Engineer: The target is a heme NO-binding domain-containing protein from Pseudomonadota: MLGIVFTSFVEMVEQHFSPQEAEALLSEAGFSHGGAYTAVGYYPFEDLHTLLSLLSAKTGIAESELLYSFGKFLFVVLARSHESMLWEKGNLFELLACIDNEIHQEVRQLYVNADLPSFTVLERTERHMLLLYQSKRRLEILAKGLIEGAAIFYDTPVTVKLRPLDTPASGTLLEVRLF

The starting design is a 67-residue minibinder: IFFFFLFAFADFDDEEEAEEFFEKFVEILEKRIKKFEDDDGDEEEREEYRRNLEFFKEVLEWLRRNQ

The predicted pose of the binder on its target:
Amino acid sequence: MLGIVFTSFVEMVEQHFSPQEAEALLSEAGFSHGGAYTAVGYYPFEDLHTLLSLLSAKTGIAESELLYSFGKFLFVVLARSHESMLWEKGNLFELLACIDNEIHQEVRQLYVNADLPSFTVLERTERHMLLLYQSKRRLEILAKGLIEGAAIFYDTPVTVKLRPLDTPASGTLLEVRLF
Amino acid sequence: IFFFFLFAFADFDDEEEAEEFFEKFVEILEKRIKKFEDDDGDEEEREEYRRNLEFFKEVLEWLRRNQ
């Protein structure tokens, strides 16, 4: 998992709680790397789960609620260096459609064994978009947060509903509806 | 931004597999940037690929140093 996920998570804890809380969280986690994340680093997925579990225990906030809030925060972090591209897309649905483009499909063919999340546009109307999320990691709540963070950026109120399919390998439907 | 939606959450079996993946991904980005220069393409899209290339080159360097 890219280090920017972890530097963003630590930043969220600093801003929403305190720098002292973030320091305590990293100390309690006891990672072999000492919690010294860099955005360009590469770290185990289990680090995220450990941080969520510890933060949930400390705050009494459910892990799913923290993960959703983190998705919204992470979009703001990613948007800081990509604003011109976001304005060029012009709206939420144009942005979301770009996730399932030919370059992303080309990259996925490089490594069949890698756990790369997949977002497939199944349906699009003027008021509705249906996405299929597929990954061996259950991060659809984070994906919901990211989409709603993007909706805030475009001033486009939406609902995002998650519909897990019959098998984990089938993935989860993300229903995005304009108000 | 789109590559972050896909690759920020990527989970490889080990750091060597991650390094090999990011080597190939950097090559794809370099080819796309060159294609835009030849085709007189969208300047904003080209600059977006350049920003991603800079970031993922640093990721690749980090992986090489930590092997």

How does it sit?

Analyst: All the structures and outcomes here come from computation, not experiment. The binder's phenylalanine-rich first helix lies against hydrophobic target residues, including F75, I99 and L146. Its second helix runs along target V107 and L110, and its third reaches target M85, V40 and Y42.

Engineer: Binder loop residue D42 sits near target E88, another negative charge. Is D42S likely to make the binder stickier?

Analyst: No, binding is predicted to be unchanged. Serine replaces the repulsion with a hydrogen bond to E88, apparently worth little alone. The starting design remains the running best.

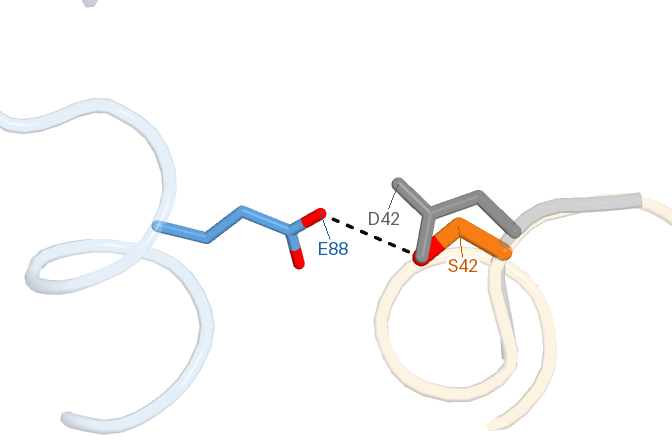
D42S beside target E88, with the old side chain gray, the new one orange and target residues blue. Dashes in these pictures mark polar contacts in a single prediction; the text goes by what most predictions agree on, which may be fewer bonds.

Engineer: Binder F3 touches target I103 and H104, L6 touches H104, and L63 touches target Y42. What do F3Y, L6A and L63E do to the strength of the complex?

Analyst: They are predicted to weaken it. Y3 hydrogen-bonds to target E102, A6 meets I103, and E63 only grazes Y42. Lost hydrophobic contact may be the cost, but no single mutation can be blamed.

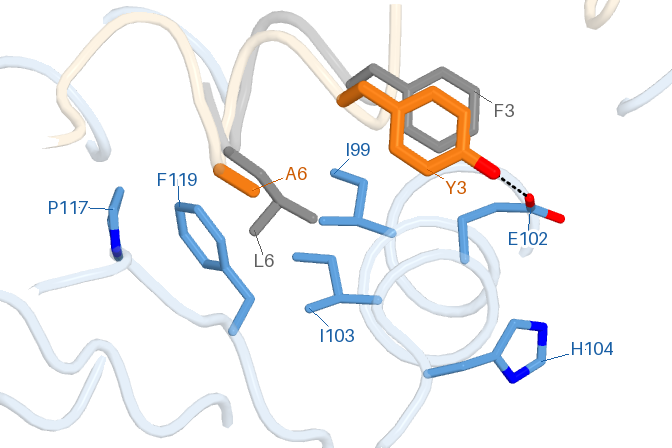
L6A and F3Y near target E102, I103 and H104.

Engineer: Binder F2 nestles among target M85, L95, C98, I99 and H104. How does F2I stack up against the running best?

Analyst: Roughly level in predicted binding. Isoleucine keeps those partners except L95, suggesting that a smaller hydrophobic group suffices. F2 stays.

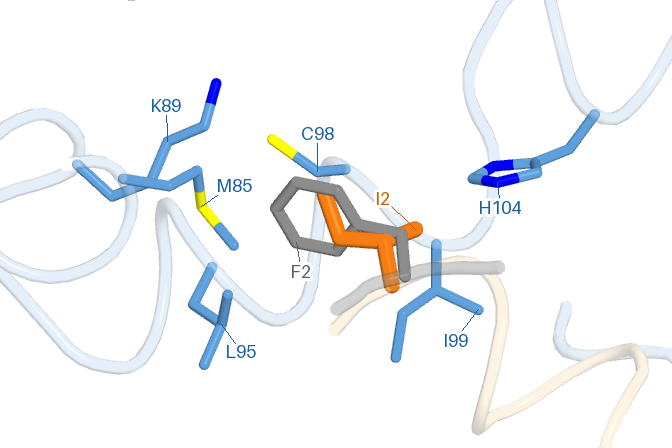
F2I among target M85, L95, C98 and I99.

Engineer: Binder A8 touches target L2, and their backbones hydrogen-bond. Before I put A8D on the order sheet, does it hurt binding?

Analyst: No, it's predicted to be essentially neutral. Aspartate trades L2 for hydrogen bonds to target Y133 and S135, perhaps an even exchange. It isn't kept.

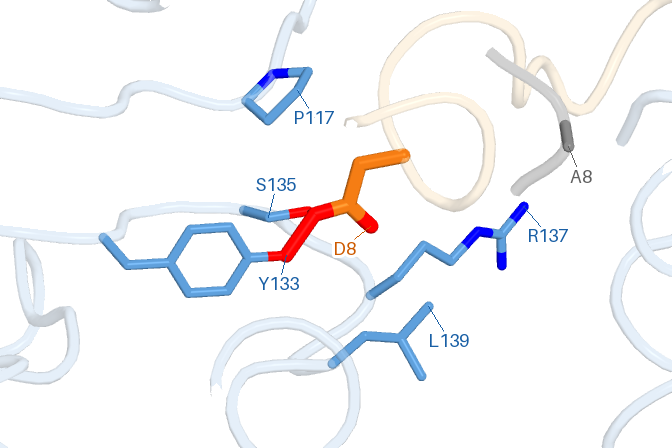
A8D near target Y133, S135 and R137, with the old binder laid onto the new pose.

Engineer: Binder F5 rests against target F75, I99 and L146. Is F5W likely to be stickier?

Analyst: No, expect about the same binding. The larger ring also reaches target L96 and I147, so there seems to be room, but filling it brings no clear gain. F5 stays.

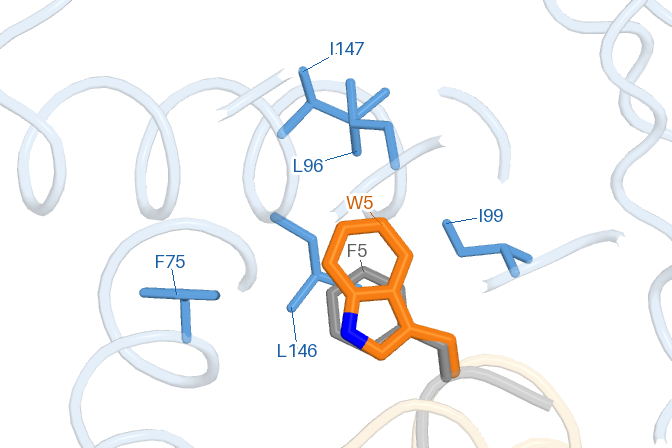
F5W among target F75, L96, I99, L146 and I147.

Engineer: E20, on the binder's second helix, has no lasting target contact. What does E20R do to the complex's strength?

Analyst: Nothing notable is predicted. Arginine finds no steady partner either, which probably explains why reversing the charge matters little. E20 stays.

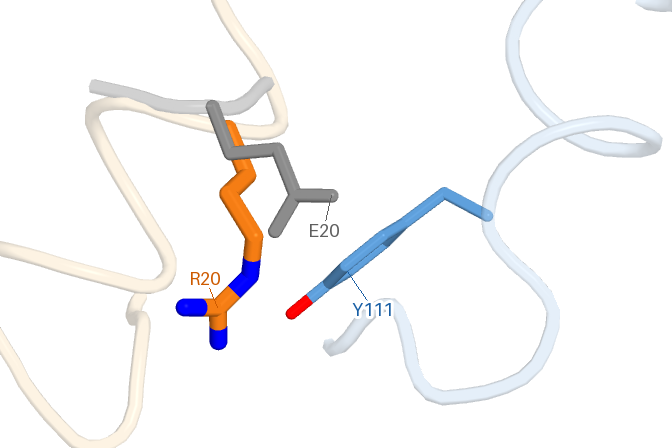
E20R with target Y111.

Engineer: Binder L6, in the first helix, leans on target H104. How does L6V compare with the running best?

Analyst: Ahead in predicted binding, so it becomes the running best. Valine keeps H104 and adds target P117, while binder F7 also meets H104. The shorter, branched side chain may seat this helix more snugly.

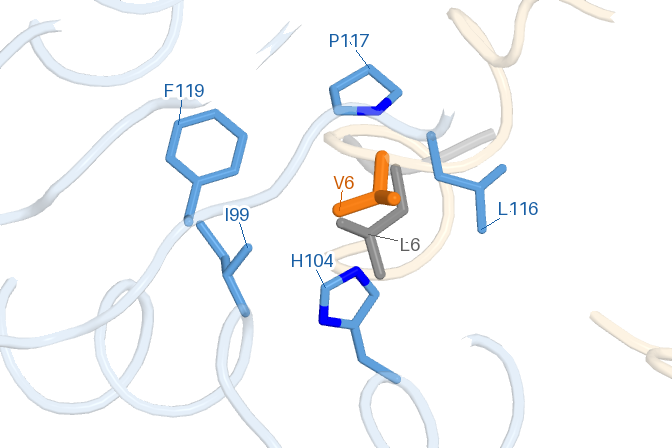
L6V near target H104, L116 and P117.

Engineer: Binder F3 now touches target I103. Before I order F3L, does it hurt binding?

Analyst: Yes, predicted binding suffers. Leucine meets target H104 instead, binder F2 loses target M85 and C98, and binder F5 loses target F75. The ring may help position its neighbours.

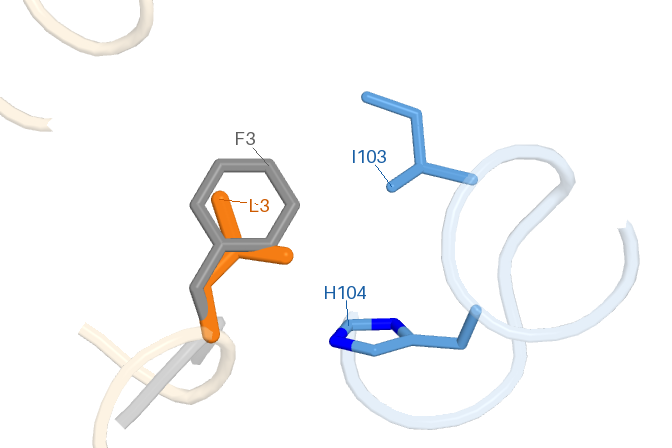
F3L beside target I103 and H104.

Engineer: Binder E15 grazes target Y42, and binder D42 currently lacks a steady partner. Binder E44 touches target S84 and E88 and hydrogen-bonds to the M85 backbone. Are E15L, D42S and E44A likely to make it stickier?

Analyst: Yes, it's predicted to be stickier, and all three join L6V in the running best. L15 settles against Y42, S42 hydrogen-bonds to E88, and A44 keeps S84 and E88. Covering an aromatic ring and removing acids near E88 could both help, though their shares can't be separated. D42S alone was neutral earlier.

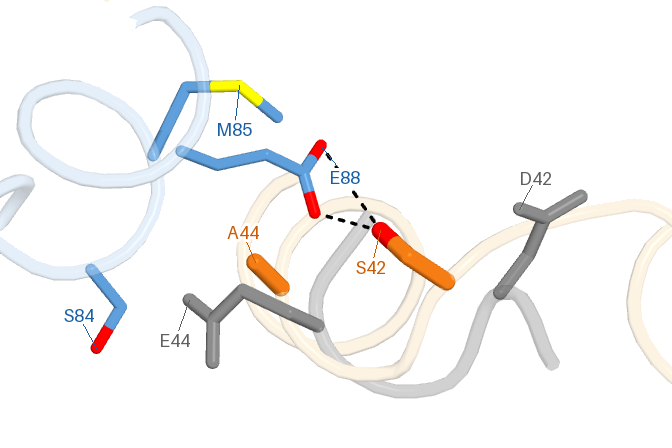
E44A and D42S near target S84, M85 and E88.

Engineer: In that design, binder F3 lies against target E102. What does F3L do to the complex's strength here?

Analyst: It weakens it greatly in the prediction. Leucine again turns to target H104, and binder I1 loses target H82 and L86. That again suggests the ring holds the binder's N-terminal end in place.

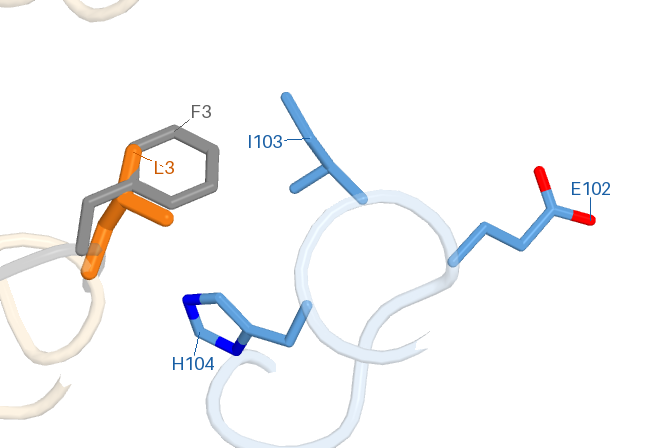
F3L with target E102, I103 and H104.

Engineer: E47, on the binder's third helix, hydrogen-bonds to target S84. How does E47D stack up?

Analyst: Roughly level in computed binding. The shorter aspartate loses that bond, which therefore looks dispensable. E47 stays.

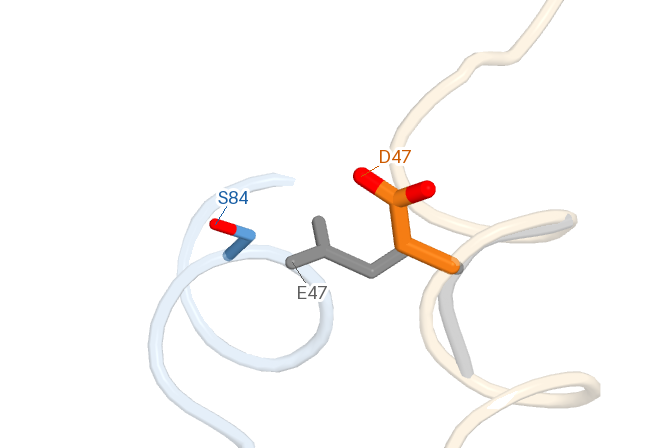
E47D beside target S84.

Engineer: Binder I1 touches target F75, L78, H82 and L86. Binder F3 meets target E102, and binder R32 forms salt bridges with target E102 and E106. Before I order I1M, F3L and R32E together, do they hurt?

Analyst: Yes, binding is expected to suffer. Binder M1 keeps those neighbours, and both it and L3 make backbone hydrogen bonds to E102, but E32 loses the salt bridges. An acid probably suits that acidic patch poorly, although F3L is unfavorable even alone.

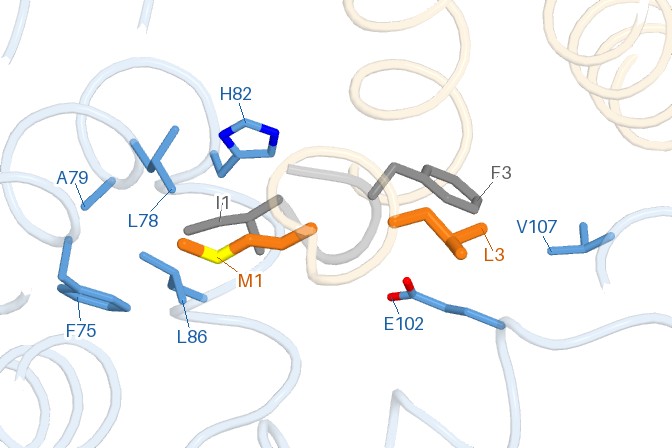
I1M and F3L near target F75, H82, E102 and V107.

Engineer: Binder F3 rests on target E102, F7 on target V107 and L116, and E47 bonds to target S84. Are F3G, F7L and E47R likely to be stickier?

Analyst: No, the variant is predicted to be less sticky. G3 only brushes target H104, L7 skims target L2 and V107, and R47 hardly reaches S84. Removing both rings plausibly loosens the first helix, but the mutations aren't isolated.

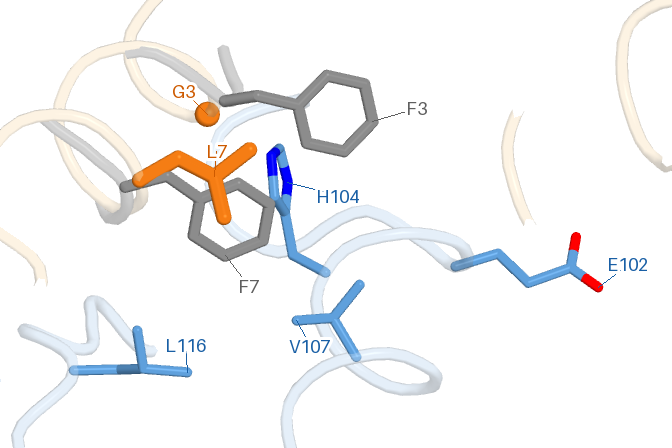
F7L and F3G near target E102, H104, V107 and L116.

Engineer: Binder A8 bonds to the target L2 backbone, F9 sits among target M1, V5, L74, L139, L142 and L146, and E48 bonds to target H82 and touches M85. What do A8I, F9M and E48R do to the complex?

Analyst: They weaken it in the model. I8 takes over V5, L74 and L146, M9 moves toward target F119 and Y133, and R48 trades H82 for a salt bridge with target E88. Binder A10 loses its backbone bond to target M1, so the combination may shift the helix unfavorably.

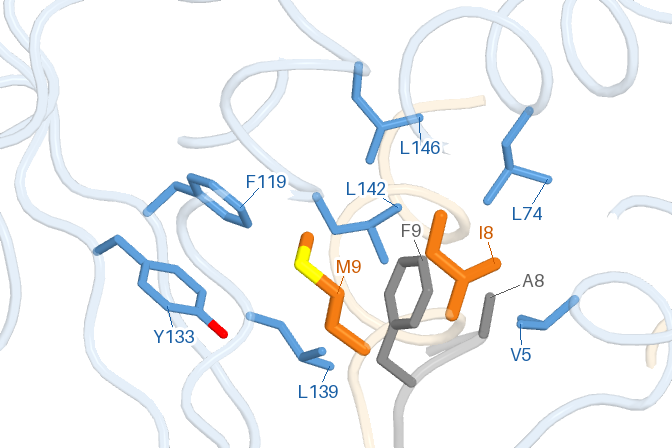
F9M and A8I among target V5, L74, F119, Y133 and L146.

Engineer: Binder F21 touches target L110 and L116, E48 holds target H82 and M85, and F55 covers target I4, A39 and V40. How does a variant with F21W, E48M and F55H stack up?

Analyst: Far behind in predicted binding. W21 adds target V107 and Y111, but M48 loses the H82 hydrogen bond and H55 loses I4. Binder I1 also loses its bond to H82. Together, those losses may outweigh the larger ring's reach.

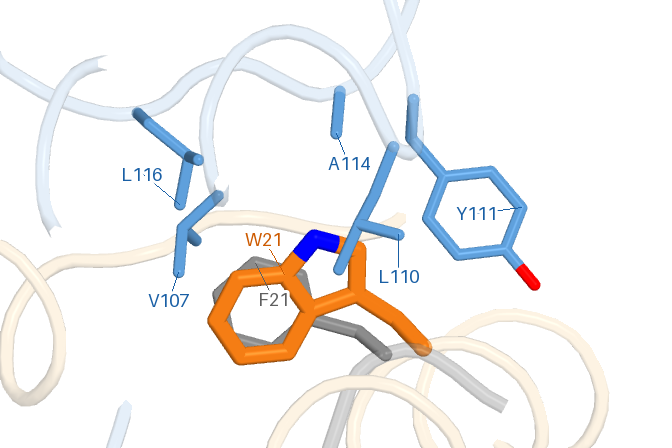
F21W near target V107, L110, Y111 and L116.

Engineer: Binder A8 still has its backbone bond to target L2. Before I order A8L, does it hurt binding?

Analyst: No, it's computed to be essentially neutral. Leucine gives up that bond and contacts target V5 and L74, while binder F9 gains target F119, Y133 and A143. The gains and losses may cancel. A8 stays.

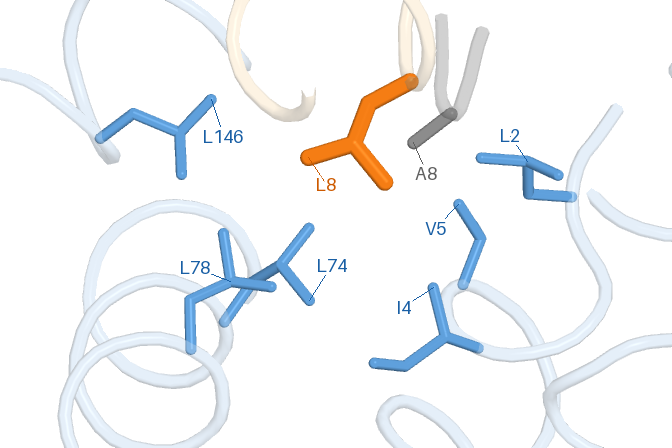
A8L near target L2, V5 and L74.

Engineer: Which design comes out best overall?

Analyst: The one carrying L6V, E15L, D42S and E44A. It is predicted to bind far better than the start, with a confidently modelled interface: IFFFFVFAFADFDDLEEAEEFFEKFVEILEKRIKKFEDDDGSEAEREEYRRNLEFFKEVLEWLRRNQ

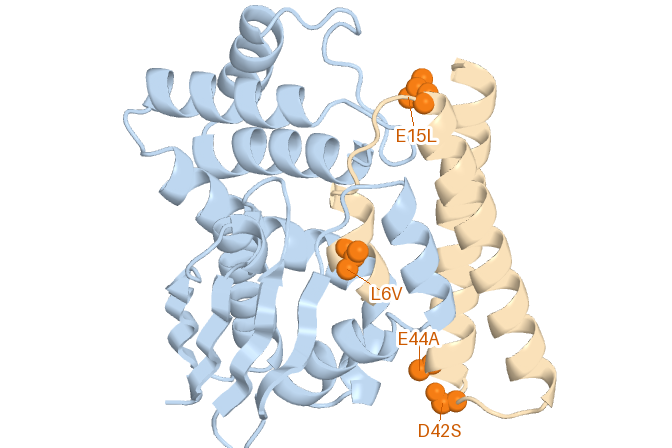
The final complex, with the target pale blue, the binder pale orange and the side chains changed from the start as orange spheres.

Engineer: So what does this target want from a binder?

Analyst: The predictions favor a hydrophobic N-terminal segment, with binder I1, F2, F5, F7 and F9 against the target's nonpolar residues. They prefer phenylalanine at binder position 3 and valine at 6, each over leucine. Positions 2, 5 and 8 tolerate the single mutations tried, but extra bulk at 5 or 8 earns nothing clear.

As a group, leucine at binder position 15 against target Y42 and small, uncharged residues at 42 and 44 near target E88 are favored. Keeping binder R32 by target E102 and E106, E48 by target H82, and F55 by target I4 also looks prudent, though that evidence comes only from combined mutations. Avoid shrinking binder F3, and be wary of combinations that strip rings from the first helix or break the hydrogen bonds to target H82.